The target is a type II toxin-antitoxin system VapC family toxin from Ferrovibrio sp.

Target sequence: MIVLDTDLSATLMQPDLDTPVWRWLLLQTESELHTTCITVAEMLHGALLLPAGARRERMLAALAGCFGEGFGGRVLPFDAAAAVEYADIIVWRRHIEWPIRSRDAQIAAIARVHGATLATRYAADYGECGIRVINPWELM

Starting nanobody, numbered sequentially along the chain: EVQLVESGGGLVQTGDSLRLSCAASGSSRPILIMAWFRQAPGKQRELVARVDILGDTAYADFAKVRFTISRDTAKQTVYLQMSSLRPEDTAVYYCAVVVFIRLYWGQGTQVTVSS

Computed backbone of the complex, before any changes:
């Protein structure tokens, strides 16, 4: 079970066939790939900030298709179980003087609830979160 | 199951134009990229051109001036307009599409450019 962070989920929307991350994606089993409602919110927010026009509408349609049909309901919620793990992550990271951004901690908490591996470009930012983290950009 | 049907290949002469088409069917999920690749005998398969779901295109250097890729989203069809064809353009041309994390290939269509 793999959870994609926002940047990796964005790569799905605009694949670059010549990149290591794309080659890594081709090797994955679709049913193992998940995203989060945190990522959905971030990507929809970014799309709604685009100027009105055909490009914005194509981006919104692509996001709806990817999160609906693409992930096939594998969009994990930030629920009560995740909230408990989130609180633990935030407190621990503050204790070790290495504060984590709230949205990153929410994604990490969701991954932790499911015992999932987090795939991210920024693997170093997720230290001491009690999750396995991989960086597909560096798996060359 | 995604199916790709290529057409438009054939034998032409140097300086001729040719239009390849590829119709995709059997996908309920968005097609994120439609692309053309080619493979000449004894060479590796190489990208010719691609177009993404936003309409953004990319071309190999050899194709930038002479080839144009376009996409009809309603028909789920990608086209490659090839102009000023040269003998070095002789190859099997493959349609490819990306759906989610999957790459699908057509069977290929032969393009032969005689001097």
């Amino acid at each position: 079970m793999i959870v994609l962070d926002t940047d990796l989920s964005a790569t799905l929307m605009q694949p670059d066939l010549d990149t290591p991350v794309w080659r890594w994606l081709l090797l994955q089993t679709e049913s193992e790939l998940h995203t989060t409602c945190i990522t959905v919110a971030e990507m929809l927010h970014g799309a709604l900030l685009l100027p009105a026009g055909a490009r914005r509408e194509r981006m919104l349609a692509a996001l709806a298709g990817c999160f609906g049909e693409g992930f096939g309901g594998r969009v994990l919620p930030f629920d009560a179980a995740a909230a408990v793990e989130y609180a633990d992550i935030i407190v621990w990271r503050r204790h070790i003087e290495w504060p984590i951004r709230s949205r990153d901690a929410q994604i990490a908490a969701i991954a932790r609830v499911h015992g999932a591996t987090l795939a991210t470009r920024y693997a170093a930012d997720y230290g001491e979160c009690g999750i396995r983290v991989i960086n597909p950009w560096e798996l060359m | 199951e995604v199916q790709l049907v290529e057409s438009g290949g054939g034998l032409v002469q140097t300086g001729d134009s040719l239009r390849l088409s590829c119709a995709a069917s059997g996908s309920s999920r968005p097609i994120l990229i439609m692309a053309w690749f080619r493979q000449a005998p004894g060479k590796q398969r190489e990208l010719v051109a691609r177009v993404d779901i936003l309409g953004d295109t990319a071309y190999a250097d050899f194709a930038k001036v002479r080839f144009t890729i376009s996409r009809d989203t309603a028909k789920q069809t990608v086209y490659l307009q090839m102009s000023s064809l040269r003998p070095e353009d002789t190859a099997v041309y493959y349609c490819a599409v990306v759906v989610f994390i999957r790459l699908y290939w057509g069977q290929g269509t032969q393009v032969t450019v005689s001097s």

No experiment stands behind the structures and binding outcomes described here; all are predictions.

## Step 1: I101M

The mutation is I101M, and the binder's predicted hold on the target is neither tighter nor looser. In CDR3, Ile101 packs against the target's Leu25, Gln28, Glu30 and Leu33, and methionine keeps all but Leu25. In CDR1, Pro30 gains contact with target Cys66, while Leu32 loses target Pro15. One nonpolar side chain seems to serve about as well as the other, so the starting sequence remains the working design.

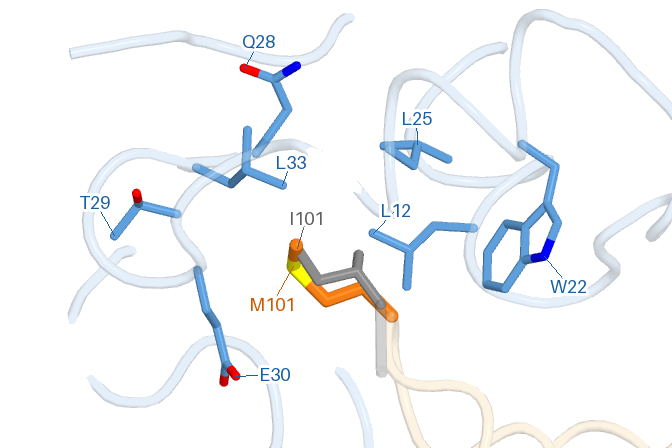
I101M near target Leu25, Gln28, Glu30 and Leu33, with the old side chain gray, the new one orange and the target's residues blue. Each close-up shows one of several predicted models, with close polar atoms joined by dashes; the text follows the consensus of the predictions, so the two can differ.

## Step 2: D56Y

The binder is altered by D56Y, and its modelled grip is loosened. Asp56, in CDR2, forms a salt bridge with target Arg55. Tyrosine hydrogen-bonds to that arginine and packs against it, but carries no charge, and the binder's Leu54 loses contact with target Gln14 and Arg55. The new contacts probably cannot repay the lost charge pairing and packing. Asp56 stays.

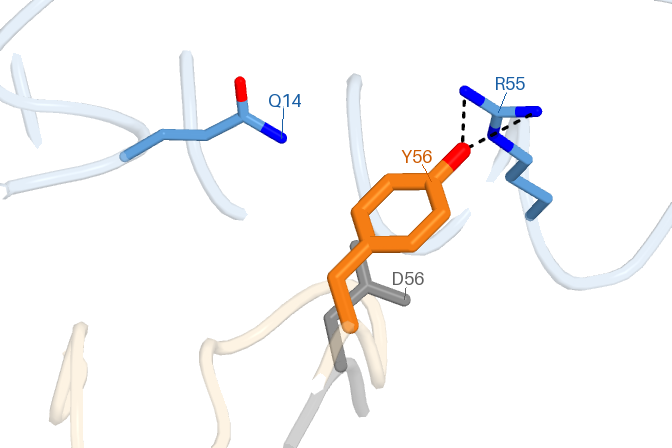
D56Y beside target Gln14 and Arg55.

## Step 3: G55L

Introduced into the binder, G55L improves the predicted affinity. Gly55 in CDR2 has no side chain and only grazes target Arg58, whereas leucine packs against it. Although charged at its tip, arginine has a hydrocarbon stem that can support a nonpolar neighbor. This added packing likely explains the gain, which comes even though the binder's Leu32 loses target Pro15. G55L enters the working design.

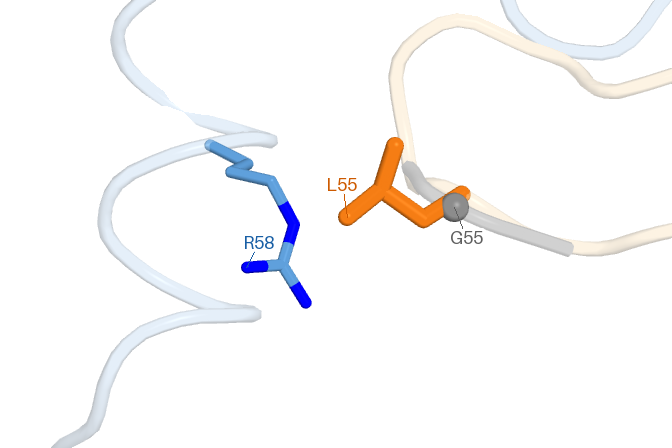
G55L beside target Arg58.

## Step 4: P30I

The binder bearing P30I is expected to stick about as well as the working design. Pro30 in CDR1 rests on target Gly65, in a helix. Isoleucine merely brushes Ala61, Ala62, Gly65 and Glu69 there, suggesting that proline's close fit is not essential. With no advantage in the exchange, Pro30 is kept.

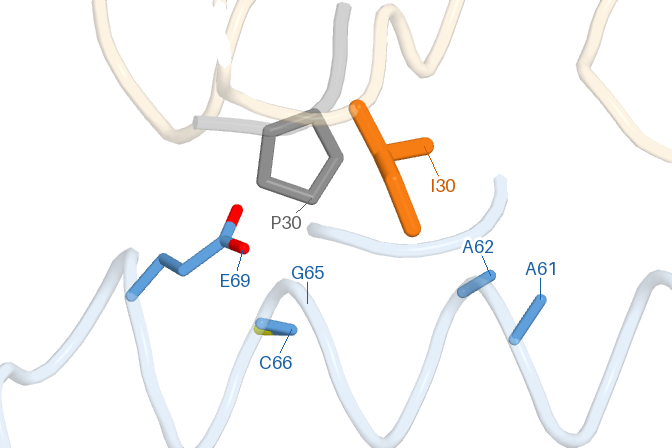
P30I near target Ala61, Ala62, Gly65 and Glu69.

## Step 5: F100E

With F100E, the computed hold on the target is far looser. Phe100 in CDR3 packs against the target's Glu30, Cys66, Gly70 and Phe71. The glutamate variant yields no reliable model of the complex, so its contacts cannot be described. A plausible cause is that the mutation removes an aromatic ring from a largely nonpolar site and brings a negative charge close to target Glu30. Phe100 is retained.

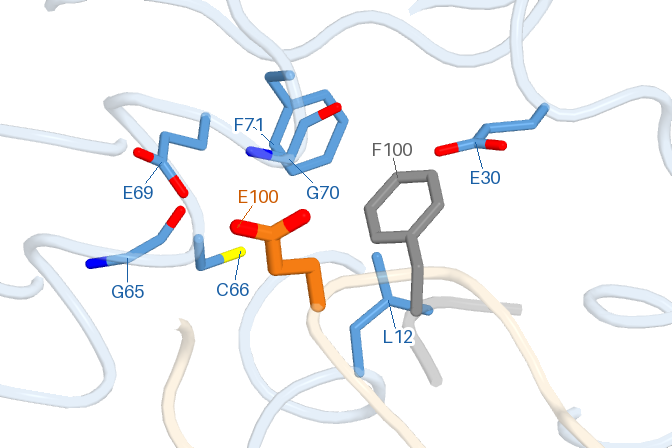
F100E at the site around target Glu30, Cys66, Gly70 and Phe71.

## Step 6: I53T

Altering the binder by I53T leaves its predicted grip much as it was. Ile53 in CDR2 packs on target Ala62, while the smaller, more polar threonine makes only glancing contact with the target's Met13, Arg58 and Ala62. The packing at this position apparently contributes little. The working design keeps Ile53.

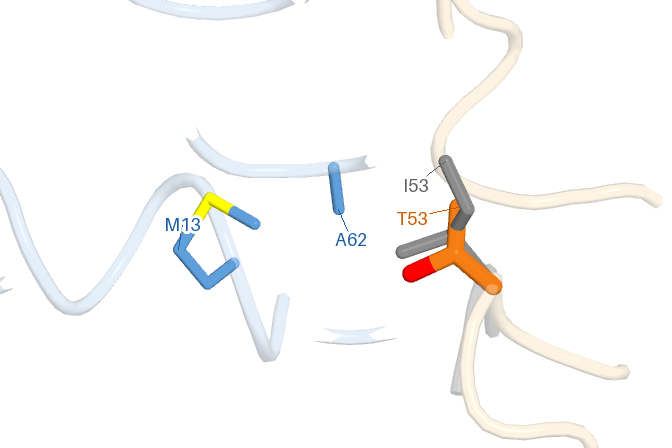
I53T near target Met13 and Ala62.

## Step 7: L54G

L54G compromises the computed affinity. Leu54 in CDR2 lies against the target's Gln14, Arg55, Arg58 and Met59, and glycine gives up all of this packing. Backbone hydrogen bonds to target Arg58 appear from both Gly54 and Ile53, but they seem a poor substitute for a well-nestled nonpolar side chain. Leu54 stays.

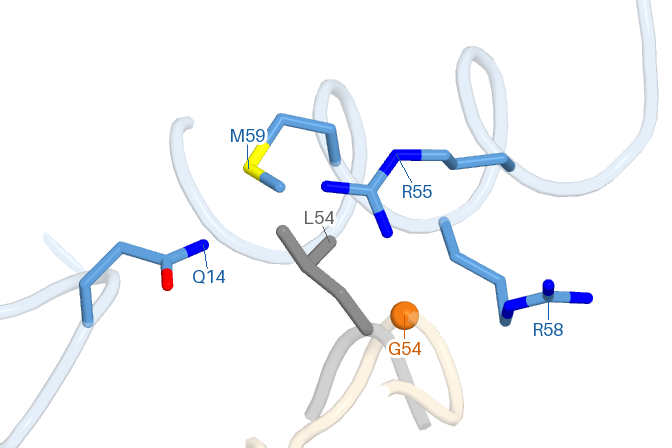
L54G among target Gln14, Arg55, Arg58 and Met59.

## Step 8: S28D

The binder carrying S28D is predicted to stick to the target about as well as the working design. Ser28 in CDR1 has only a marginal contact with target Glu69, as does aspartate. Like charges repel, but these two are probably too far apart for it to matter. The mutation is not adopted.

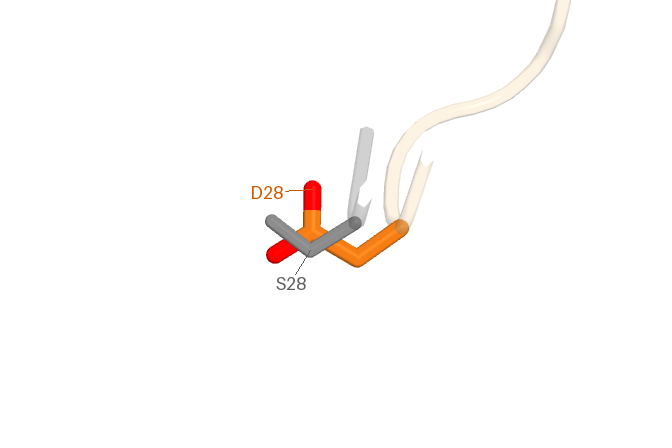
S28D, with no target residue close enough to be drawn.

## Step 9: I101V

The mutation is I101V, and the modelled hold is essentially unchanged. Valine, one carbon shorter than isoleucine, keeps the CDR3 contacts with target Leu25, Glu30 and Leu33 but no longer packs on Gln28. Together with the methionine result, this suggests that the site is not particular about nonpolar shape. Ile101 remains for now.

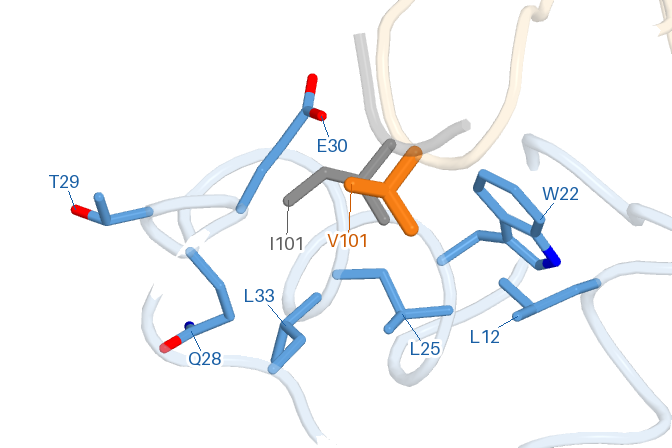
I101V near target Leu25, Gln28, Glu30 and Leu33.

## Step 10: I33M

The binder is altered by I33M, and its predicted grip is tightened. At this CDR1 position, isoleucine and methionine both pack on Pro15 and Leu17 in a target loop. The new contacts arise around them: the binder's Leu32 and Val98 now pack on target Pro15, and its Leu103 on target Leu17. Methionine is flexible and unbranched, which may let these neighbors settle more closely against the loop. I33M joins G55L in the working design.

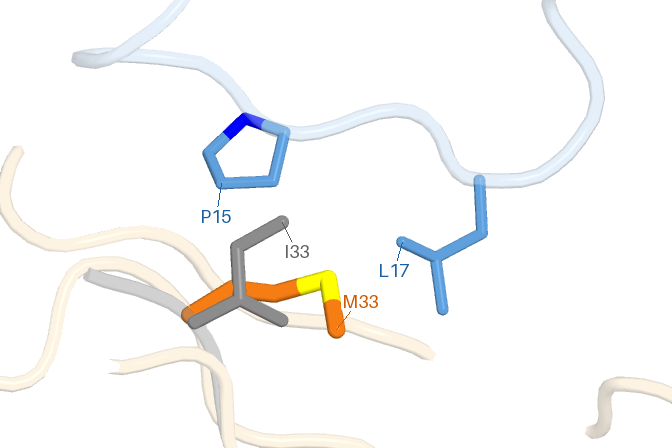
I33M beside target Pro15 and Leu17.

## Step 11: I53V

Introduced into the binder, I53V conserves the expected affinity. Valine packs on target Ala62 just as isoleucine does, so the extra carbon of isoleucine appears dispensable. The working design is unchanged.

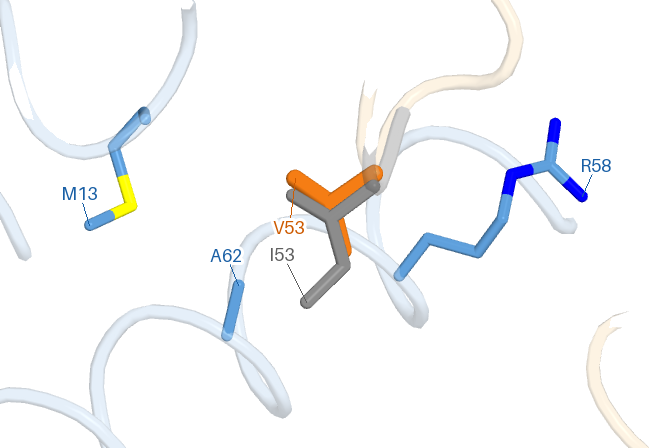
I53V near target Met13, Arg58 and Ala62.

## Step 12: I101V

With Met33 now in place, the binder bearing I101V is modelled to stick about as well as the working design. Valine again keeps target Leu25, Glu30 and Leu33 and loses Gln28. In CDR2, Asp56 gains a hydrogen bond to target Gln14, with no evident net benefit. The mutation is again set aside.

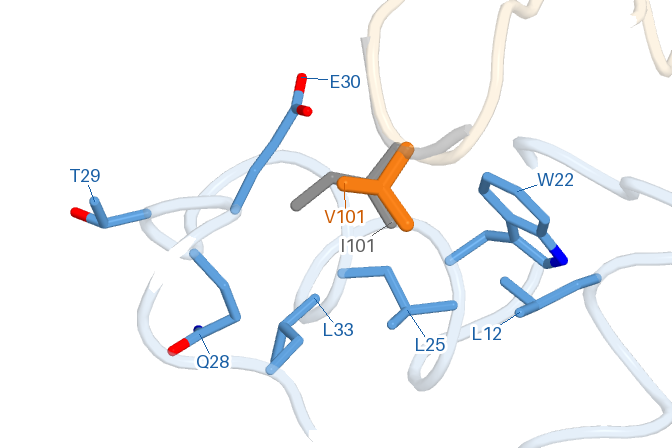
I101V in the Met33 background, near target Leu25, Gln28, Glu30 and Leu33.

## Step 13: R102Q

Under R102Q, the predicted hold is neither tighter nor looser. Arg102 in CDR3 packs against target Glu30 without forming a salt bridge. Glutamine preserves the packing and adds a hydrogen bond to the same residue, perhaps offsetting any attraction lost with the positive charge. Arg102 is kept.

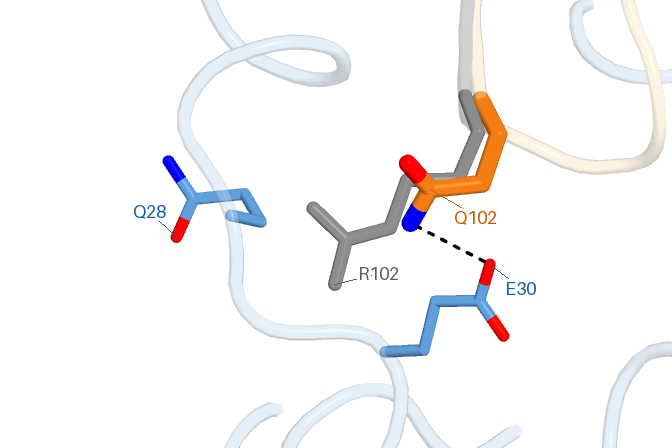
R102Q near target Gln28 and Glu30.

## Step 14: I53L

Altered by I53L, the binder keeps about the same computed grip. Leucine branches differently from isoleucine but also packs on target Ala62. Since threonine and valine fare similarly, position 53 seems tolerant of modest changes in size, shape and polarity. Ile53 stays.

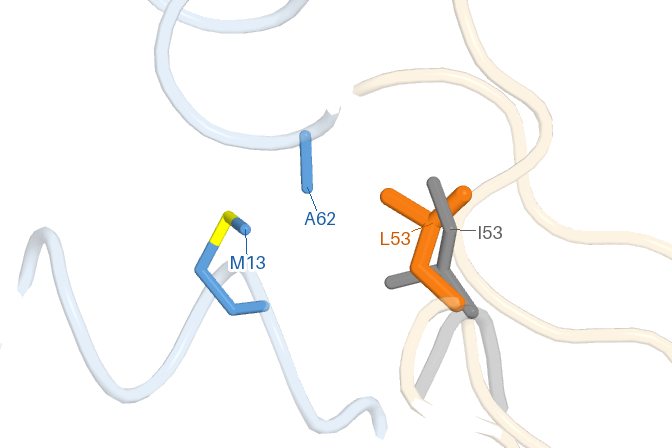
I53L near target Met13 and Ala62.

## Step 15: I101N

Introducing I101N improves the predicted affinity. Where isoleucine packs on target Leu25, Gln28, Glu30 and Leu33, asparagine hydrogen-bonds to the backbone of Leu25 and Gln28 while still packing on Leu33. Elsewhere, the binder's Arg29 gains packing on target Gly70, Pro30 gains packing on target Cys66, and Leu54 forms a backbone hydrogen bond to target Arg58. Binder Arg102 loses its contact with target Glu30.

Target Leu25 lies near the end of a helix, where backbone groups often lack partners. An amide can satisfy such groups, whereas isoleucine, methionine and valine cannot, which may explain the gain. I101N is carried forward.

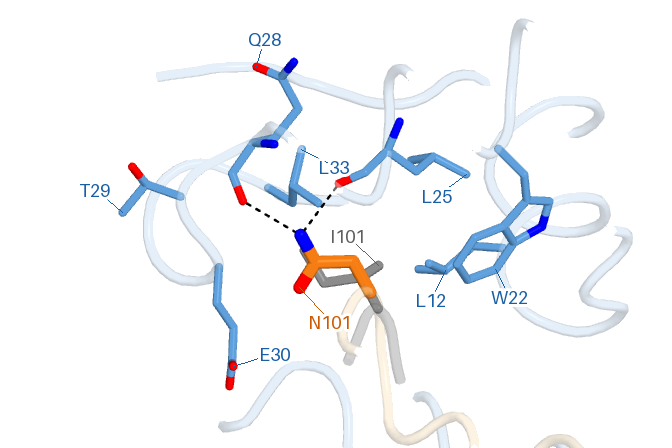
I101N near target Leu25, Gln28, Glu30 and Leu33.

## The resulting design

The best design combines I33M, G55L and I101N. It is predicted to bind far better than the starting nanobody, and its interface is modelled with confidence.

Final sequence: EVQLVESGGGLVQTGDSLRLSCAASGSSRPILMMAWFRQAPGKQRELVARVDILLDTAYADFAKVRFTISRDTAKQTVYLQMSSLRPEDTAVYYCAVVVFNRLYWGQGTQVTVSS

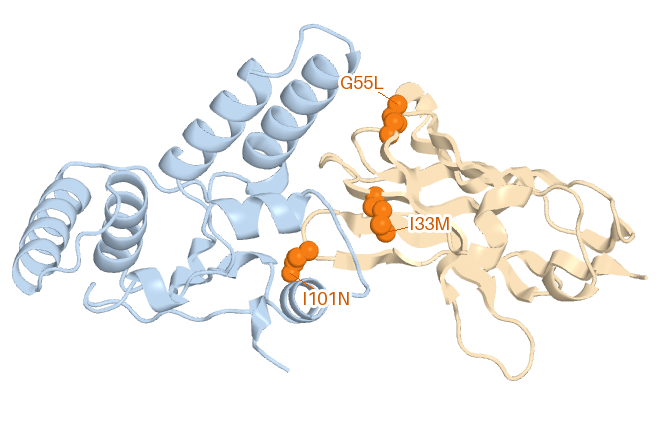
The final complex, with the target pale blue, the binder pale orange and the side chains that differ from the start as orange spheres.

## What the target wants

The predictions favor nonpolar packing in several patches. In CDR3, Phe100 sets its ring against the target's Leu12, Glu30, Leu33, Gly70 and Phe71. In CDR2, Leu54 packs on target Arg55, Arg58 and Met59, with Leu55 adding to the contact on Arg58. The target's Pro15 and Leu17 are served better by methionine than by isoleucine at binder position 33, with support from the binder's Leu32, Val98 and Leu103.

Polar side chains are favored where they have specific partners: Asp56 opposite target Arg55, and Asn101 against the target backbone at Leu25 and Gln28. The models also pair binder Arg29 with target Glu30 and binder Arg50 with target Asp16, though neither salt bridge is tested by mutation.

Binder positions 28, 30, 53 and 102 accept the replacements tried without a clear predicted gain, as does position 101 when one nonpolar residue replaces another. The changes to avoid are stripping the side chain from position 54, trading Asp56 for tyrosine and, above all, replacing the ring of Phe100 with an acidic side chain.